The target was a DUF4840 domain-containing protein from Cytophagales.

Target sequence: MKNRFFASMLSAMFIVGLMASCDLFDKADDISFSTEFDKSLTVDNAGKGSYSDQITLDATTDPEVAKYKEKIQNITLNEVTYKVSNYVGPDAATFTGDILFGTNGNLGSVSISAINLSDASTSGDEMELDLSQDEINAVAAQLKDDKSVLVTMAGEFSDGPVSFVVTVKINAKITADAL

Starting minibinder sequence: DEEKEKIERFLKELEKFAEGNEEVREIYEKLKGDKKLQKNYQGAVAYFIVMVKRKLSEEEAEEVLEEIDEFEKELNQ

Here is the predicted structure of the unmutated complex.
Amino acid sequence: MKNRFFASMLSAMFIVGLMASCDLFDKADDISFSTEFDKSLTVDNAGKGSYSDQITLDATTDPEVAKYKEKIQNITLNEVTYKVSNYVGPDAATFTGDILFGTNGNLGSVSISAINLSDASTSGDEMELDLSQDEINAVAAQLKDDKSVLVTMAGEFSDGPVSFVVTVKINAKITADAL
Amino acid sequence: DEEKEKIERFLKELEKFAEGNEEVREIYEKLKGDKKLQKNYQGAVAYFIVMVKRKLSEEEAEEVLEEIDEFEKELNQ
Repeated sequence: MKNRFFASMLSAMFIVGLMASCDLFDKADDISFSTEFDKSLTVDNAGKGSYSDQITLDATTDPEVAKYKEKIQNITLNEVTYKVSNYVGPDAATFTGDILFGTNGNLGSVSISAINLSDASTSGDEMELDLSQDEINAVAAQLKDDKSVLVTMAGEFSDGPVSFVVTVKINAKITADAL
Repeated sequence: DEEKEKIERFLKELEKFAEGNEEVREIYEKLKGDKKLQKNYQGAVAYFIVMVKRKLSEEEAEEVLEEIDEFEKELNQ
């Protein structure tokens, strides 16, 4: 029993390129490319306490994804991150809650424990959303099927009012049928 | 509107769980009393799910979340 057809094709394509490319096999060729797409959630003057809002992260905002969207064969997630920017509010305010992927987090979720919003915004660091491998695969499948995924931030602010931007970003490798 | 009706049906479903669990009751009362959490149906449900997972034991949370999943299957038919 030998099931070998989900292997990465990127290395094989480079080997062909070194041998003076030829279109003799163009009907069987797949194209692979890396993409980065993101979406921002704006928190505008939110009070202390309960918060819930959501965005749709759409891979077709990348022109190459949009070009090949009906021919996508595989998506591999390299990185899923978020960052905080443009913070205005109390210096000590924190957010505690989850970032959910898919309807009601059916694809996965990541817990955030009391992140300091001012510090996060000042640093500008992209922070990894540590999804399990099963959750990463579920998000990839959703992106392959529908080209977008619902992302929800829900939880509580320790103080307010707060204003800031959360940007959720996915870096992915996409394999598509060029034919 | 349709979003408000879905939220009202969701809150009515939660009232049943709140009778049997003090932590669920606290979350339910917060959600019921805060109109900003009721801006749209999915946001209200997401808030409830997050708080259930954080406040209840893993066993209790799984039980409550299974019931919410069944409710949503019926709602979306």

All structures and binding outcomes below were computed, not measured.

In the first round, Y47S+R54N sharply decreased binding, according to the structural model. In the starting design, binder Tyr47 packed against target Ser50 and hydrogen-bonded to Ser50 and Glu156. Binder Arg54 lay against target Gly97, hydrogen-bonded to its backbone and formed a salt bridge with Asp98. The variant could not be placed reliably on the target. The shorter, neutral replacements probably could not reach these partners, though their effects were not separated.

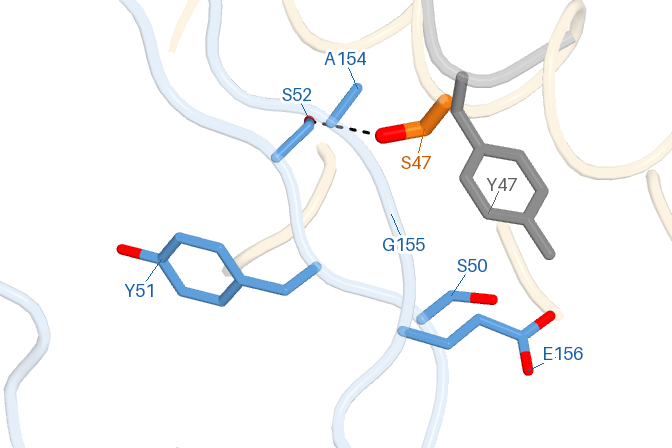
Y47S is shown near target Ser50, Tyr51 and Glu156, with the old side chain in gray, the new one in orange and target residues in blue. Dashes in these pictures mark polar contacts in a single prediction; some don't hold up in repeat predictions, and the text doesn't count them.

The predicted outcome of L37R was a large loss of target engagement. Leu37, in binder helix 3, had packed against target Ser50 and Tyr51, whereas arginine hydrogen-bonded to the Ser50 backbone. Binder Asp34 and Tyr47 gained contacts, but Tyr47 lost its hydrogen bond to Ser50, and binder Ala46 no longer rested on target Thr152. The new contacts apparently did not make up for the lost nonpolar packing.

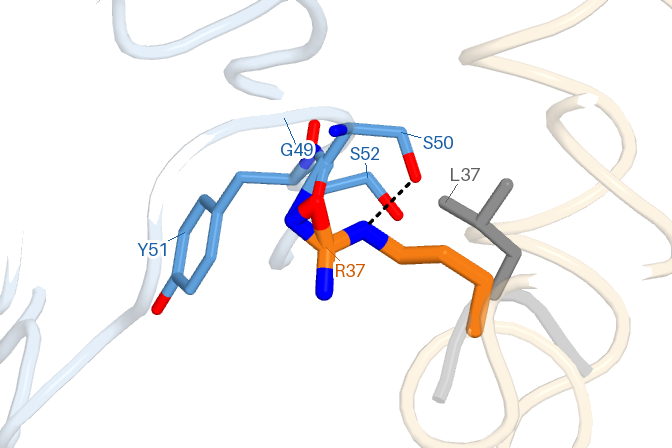
L37R is shown beside target Ser50, Tyr51 and Ser52.

When V50M was tried, modelled binding dropped steeply. Val50, in binder helix 4, had nestled against target Gly97, Asp98, Leu100 and Ala154. With methionine there, no dependable complex emerged. Both residues are hydrophobic, which suggested that shape mattered: the site seemed to fit a compact, branched side chain better than a long one.

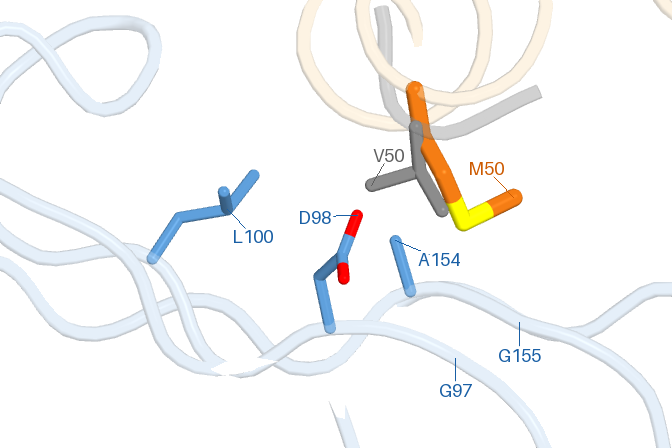
V50M is shown among target Gly97, Asp98, Leu100 and Ala154.

With Q42A+Y47F, the binder likely ranked below the working design, still the starting sequence. Binder position 42 only grazed the target as either glutamine or alanine. Phe47 kept the packing on target Ser50 but, lacking a hydroxyl, lost the hydrogen bonds to Ser50 and Glu156, while binder Asn40 gained packing on target Gln54. The missing hydroxyl was a plausible cause, although Q42A may have contributed.

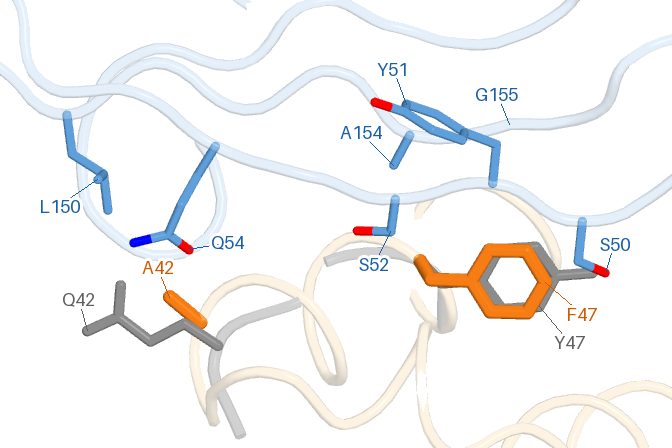
Y47F and Q42A are shown with target Ser50, Ser52, Gln54 and Leu150.

Variant Q42S+K53L showed a large loss in predicted affinity. Both sites lay in binder helix 4, where Gln42 had only brushed target Gln54, Thr103 and Leu150, and Lys53 had brushed target Ser109. The variant's position on the target was uncertain, a result that such marginal contacts did not explain.

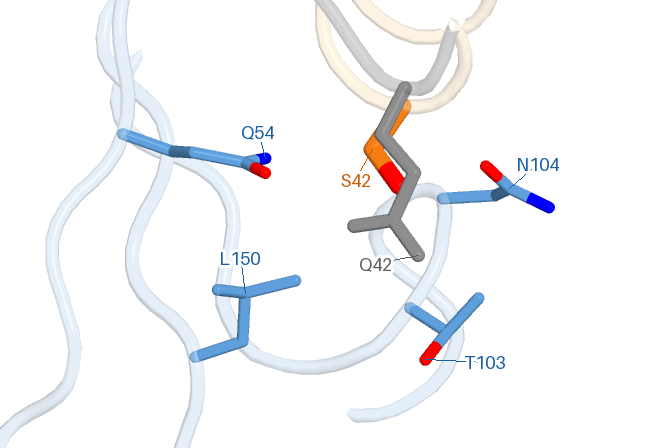
Q42S is shown near target Gln54, Thr103, Asn104 and Leu150.

K30I was evaluated next and gave a binder predicted to be tighter than the working design. Position 30, in binder helix 2, made only glancing contact with target Ser50 and Glu156 before and after. The hydrogen bond to Ser50 passed from binder Tyr47 to binder Asp34. Isoleucine may have helped by adjusting the binder's own packing, but the contacts offered no clear explanation. K30I was carried forward.

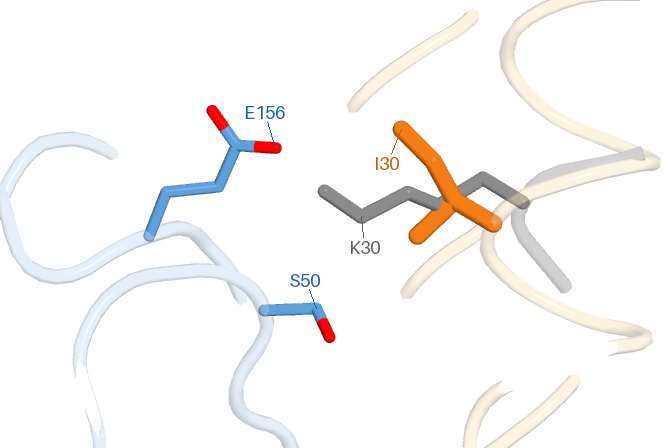
K30I is shown near target Ser50 and Glu156.

According to the model, F17L+E58K increased binding. Neither position 17 in binder helix 1 nor position 58 in helix 5 touched the target consistently, before or after mutation. Any benefit was presumably indirect, perhaps through internal packing or overall charge, and could not be assigned to either mutation. Both joined the working design.

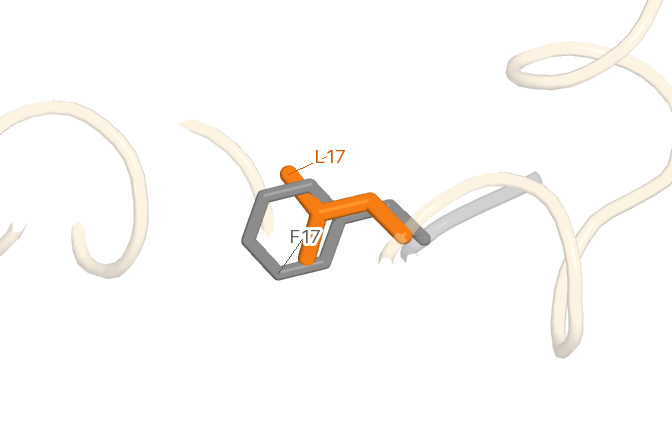
F17L is shown, with no target residue close enough to be drawn.

For I7V+A44M, the computed outcome was improved engagement of the target. Position 7, in binder helix 1, stayed clear of the interface, while Met44 in helix 4 lightly touched target Ser52, which alanine had not. Binder Tyr47 gained packing on target Gly155. However, binder Leu37 lost its packing on target Ser50, and binder Lys39 lost a salt bridge to target Asp53. The pair may have reseated the binder slightly, and both mutations were retained.

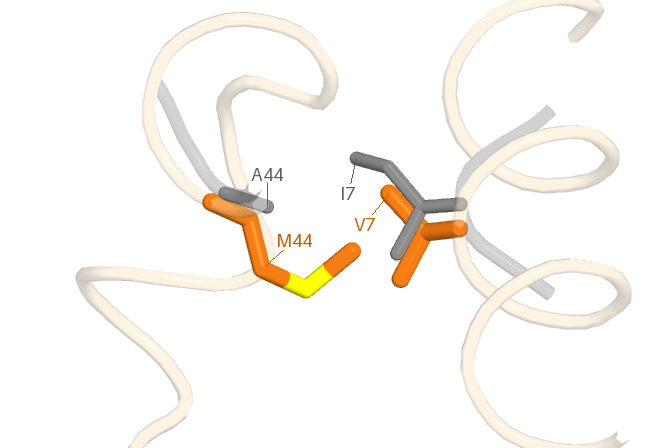
A44M and I7V are shown, with no target residue near enough to appear.

N40I was then tried, and binding fell sharply in the model. Asn40, in the binder loop just before helix 4, had made only slight contact with target Gln54, yet the variant had no well-defined binding mode. That contact did not account for the loss. Asparagine may have supported a loop conformation that β-branched isoleucine disfavors.

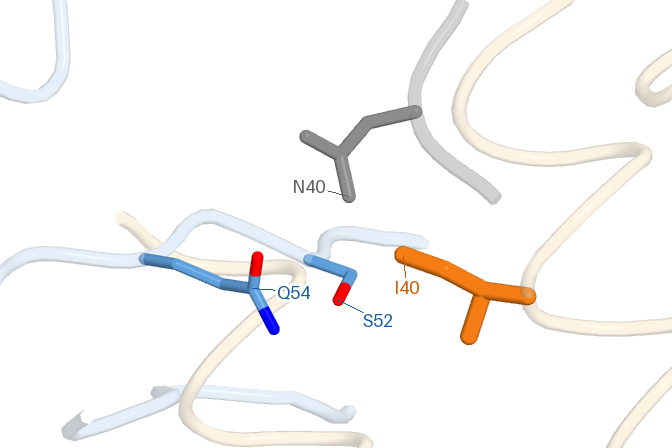
N40I is shown near target Ser52 and Gln54, with the variant laid onto the earlier design's pose.

With D34Y+V45L, the binder was expected to rank far below the working design. Asp34, in a binder loop, had hydrogen-bonded to target Ser50, and Val45 in helix 4 had just reached target Asn104. The model did not settle on a placement for the variant. Both replacements were larger and might have crowded their surroundings, but neither could be singled out.

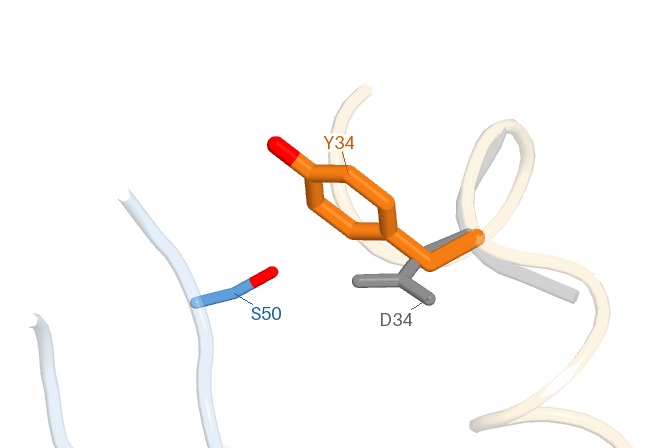
D34Y is shown beside target Ser50, with the variant superimposed on the earlier design's pose.

Variant L37K gave a large loss in computed affinity. In the working design, binder Leu37 packed against target Tyr51 and Ser52, whereas lysine packed only against Ser50. Together with L37R, this suggested that a long, positively charged side chain was a poor substitute for leucine's nonpolar surface against Tyr51.

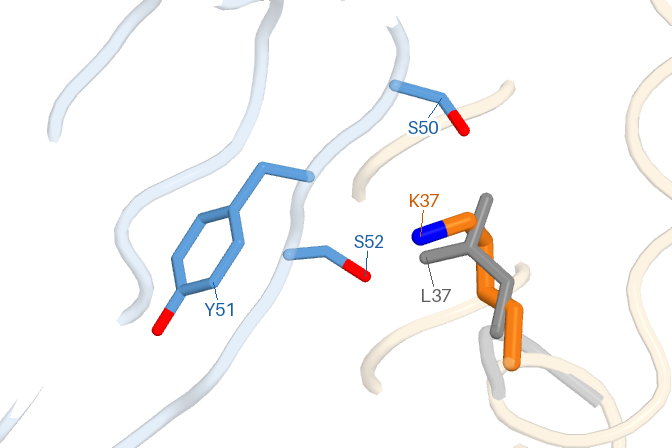
L37K is shown beside target Ser50, Tyr51 and Ser52.

The next candidate, D34E+Y47F, was predicted to bind much more loosely than the working design. Binder Glu34 remained near target Ser50 but lost the hydrogen bond that aspartate had made. Binder Phe47 still packed on target Ser50 and Gly155 but could not hydrogen-bond to Glu156. Because the ring's packing survived, the lost polar contacts were the likeliest cause, though this round could not apportion the effect.

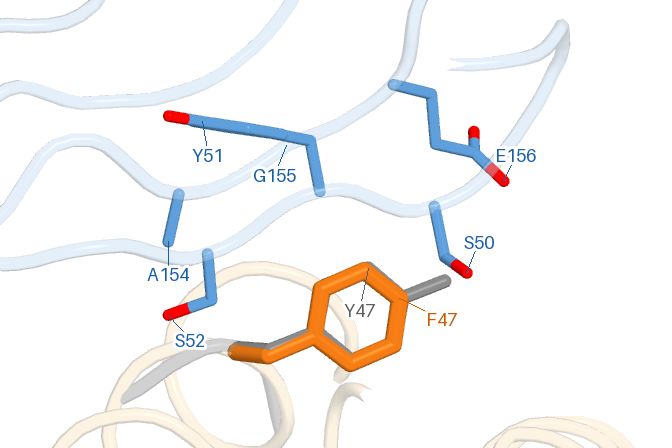
Y47F is shown among target Ser50, Gly155 and Glu156.

The structural model indicated that M51H+R54S greatly decreased binding. Binder Met51 had packed against target Glu156. Binder Arg54 had rested on target Gly97, hydrogen-bonded to the backbones of Gly97 and Ile112, and paired with Asp98. No trustworthy arrangement was found for the variant. Serine has neither the reach nor the charge to maintain that network, which may explain the loss, but histidine could also have disturbed the packing at Glu156.

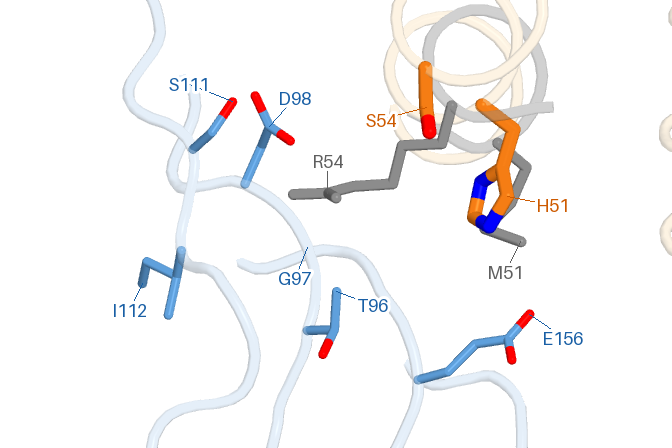
R54S and M51H are shown with target Gly97, Asp98, Ile112 and Glu156.

The modelled outcome of L37K+R54K was a severe loss of engagement. The mutations replaced the binder leucine that packed on target Tyr51 and Ser52 and the arginine that held Gly97, Asp98 and Ile112, and the variant's placement became unreliable. Lysine retains arginine's charge but lacks its broad, hydrogen-bonding guanidinium group. However, L37K alone had already caused a large predicted loss, so the cost of R54K remained unknown.

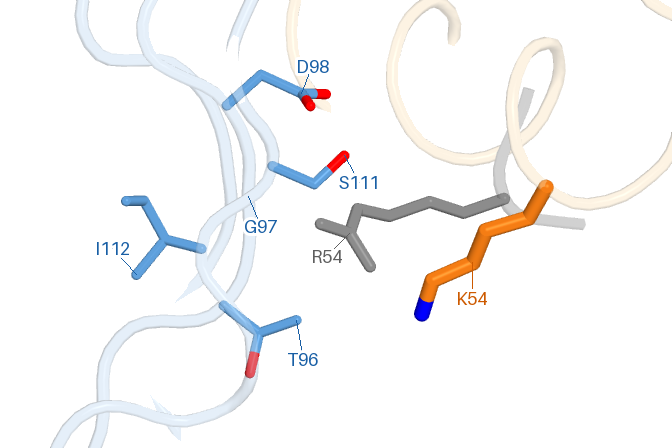
R54K is shown near target Gly97, Asp98 and Ile112.

When D34E was tried alone, binding held about steady in the model. The longer binder side chain again gave up the hydrogen bond to target Ser50 and kept only a light contact, so that bond appeared dispensable. This pointed to Y47F, alone or in combination, as the source of the loss in D34E+Y47F. D34E was not adopted.

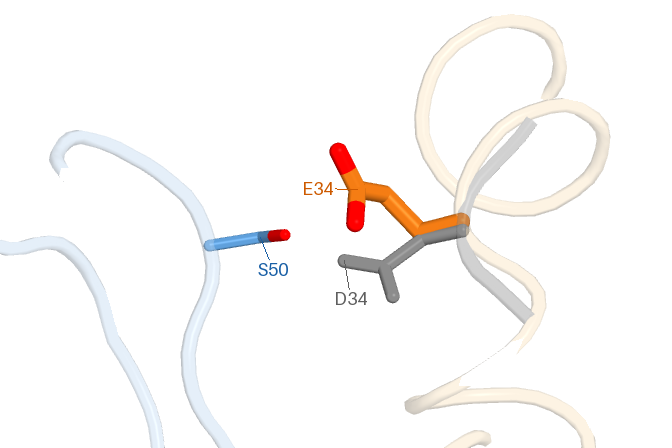
D34E is shown beside target Ser50.

The best design carried I7V, F17L, K30I, A44M and E58K. It was predicted to bind far better than the starting design, and its interface was modelled with confidence.

Final sequence: DEEKEKVERFLKELEKLAEGNEEVREIYEILKGDKKLQKNYQGMVAYFIVMVKRKLSKEEAEEVLEEIDEFEKELNQ

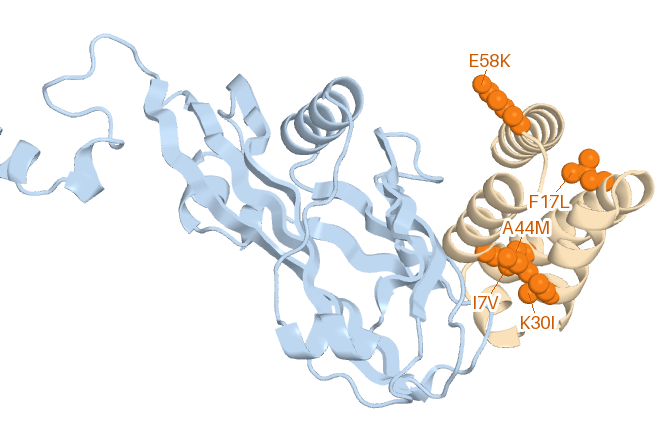
The final complex is shown with the target in pale blue, the binder in pale orange and the side chains that differ from the start as orange spheres.

Overall, the predictions favored preserving the contact face of binder helix 4, together with Leu37. Position 37 suited a nonpolar side chain against target Tyr51 and Ser52. Position 47 appeared to need tyrosine, with its ring on Ser50 and Gly155 and its hydroxyl bonded to Glu156. Position 50 suited compact valine against Gly97, Asp98, Leu100 and Ala154. Arginine was the safest choice at position 54, pairing with Asp98 and bonding to the target backbone, although it was never mutated alone.

The rest of the interface was tested less. Binder Gly43 made a backbone hydrogen bond to target Ser52, and binder Ala46, Ile49 and Met51 packed on target Thr152, Asn104 and Glu156, respectively. Binder Glu72 hydrogen-bonded to Asn104, and binder position 34, near target Ser50, tolerated either acidic residue.

The predictions argued against lysine or arginine at binder position 37, isoleucine at 40, methionine at 50 and removal of the Tyr47 hydroxyl. Every predicted gain came from positions with little or no target contact, although other peripheral mutations were costly. The favored approach was therefore to keep the central contacts intact and refine the binder around them.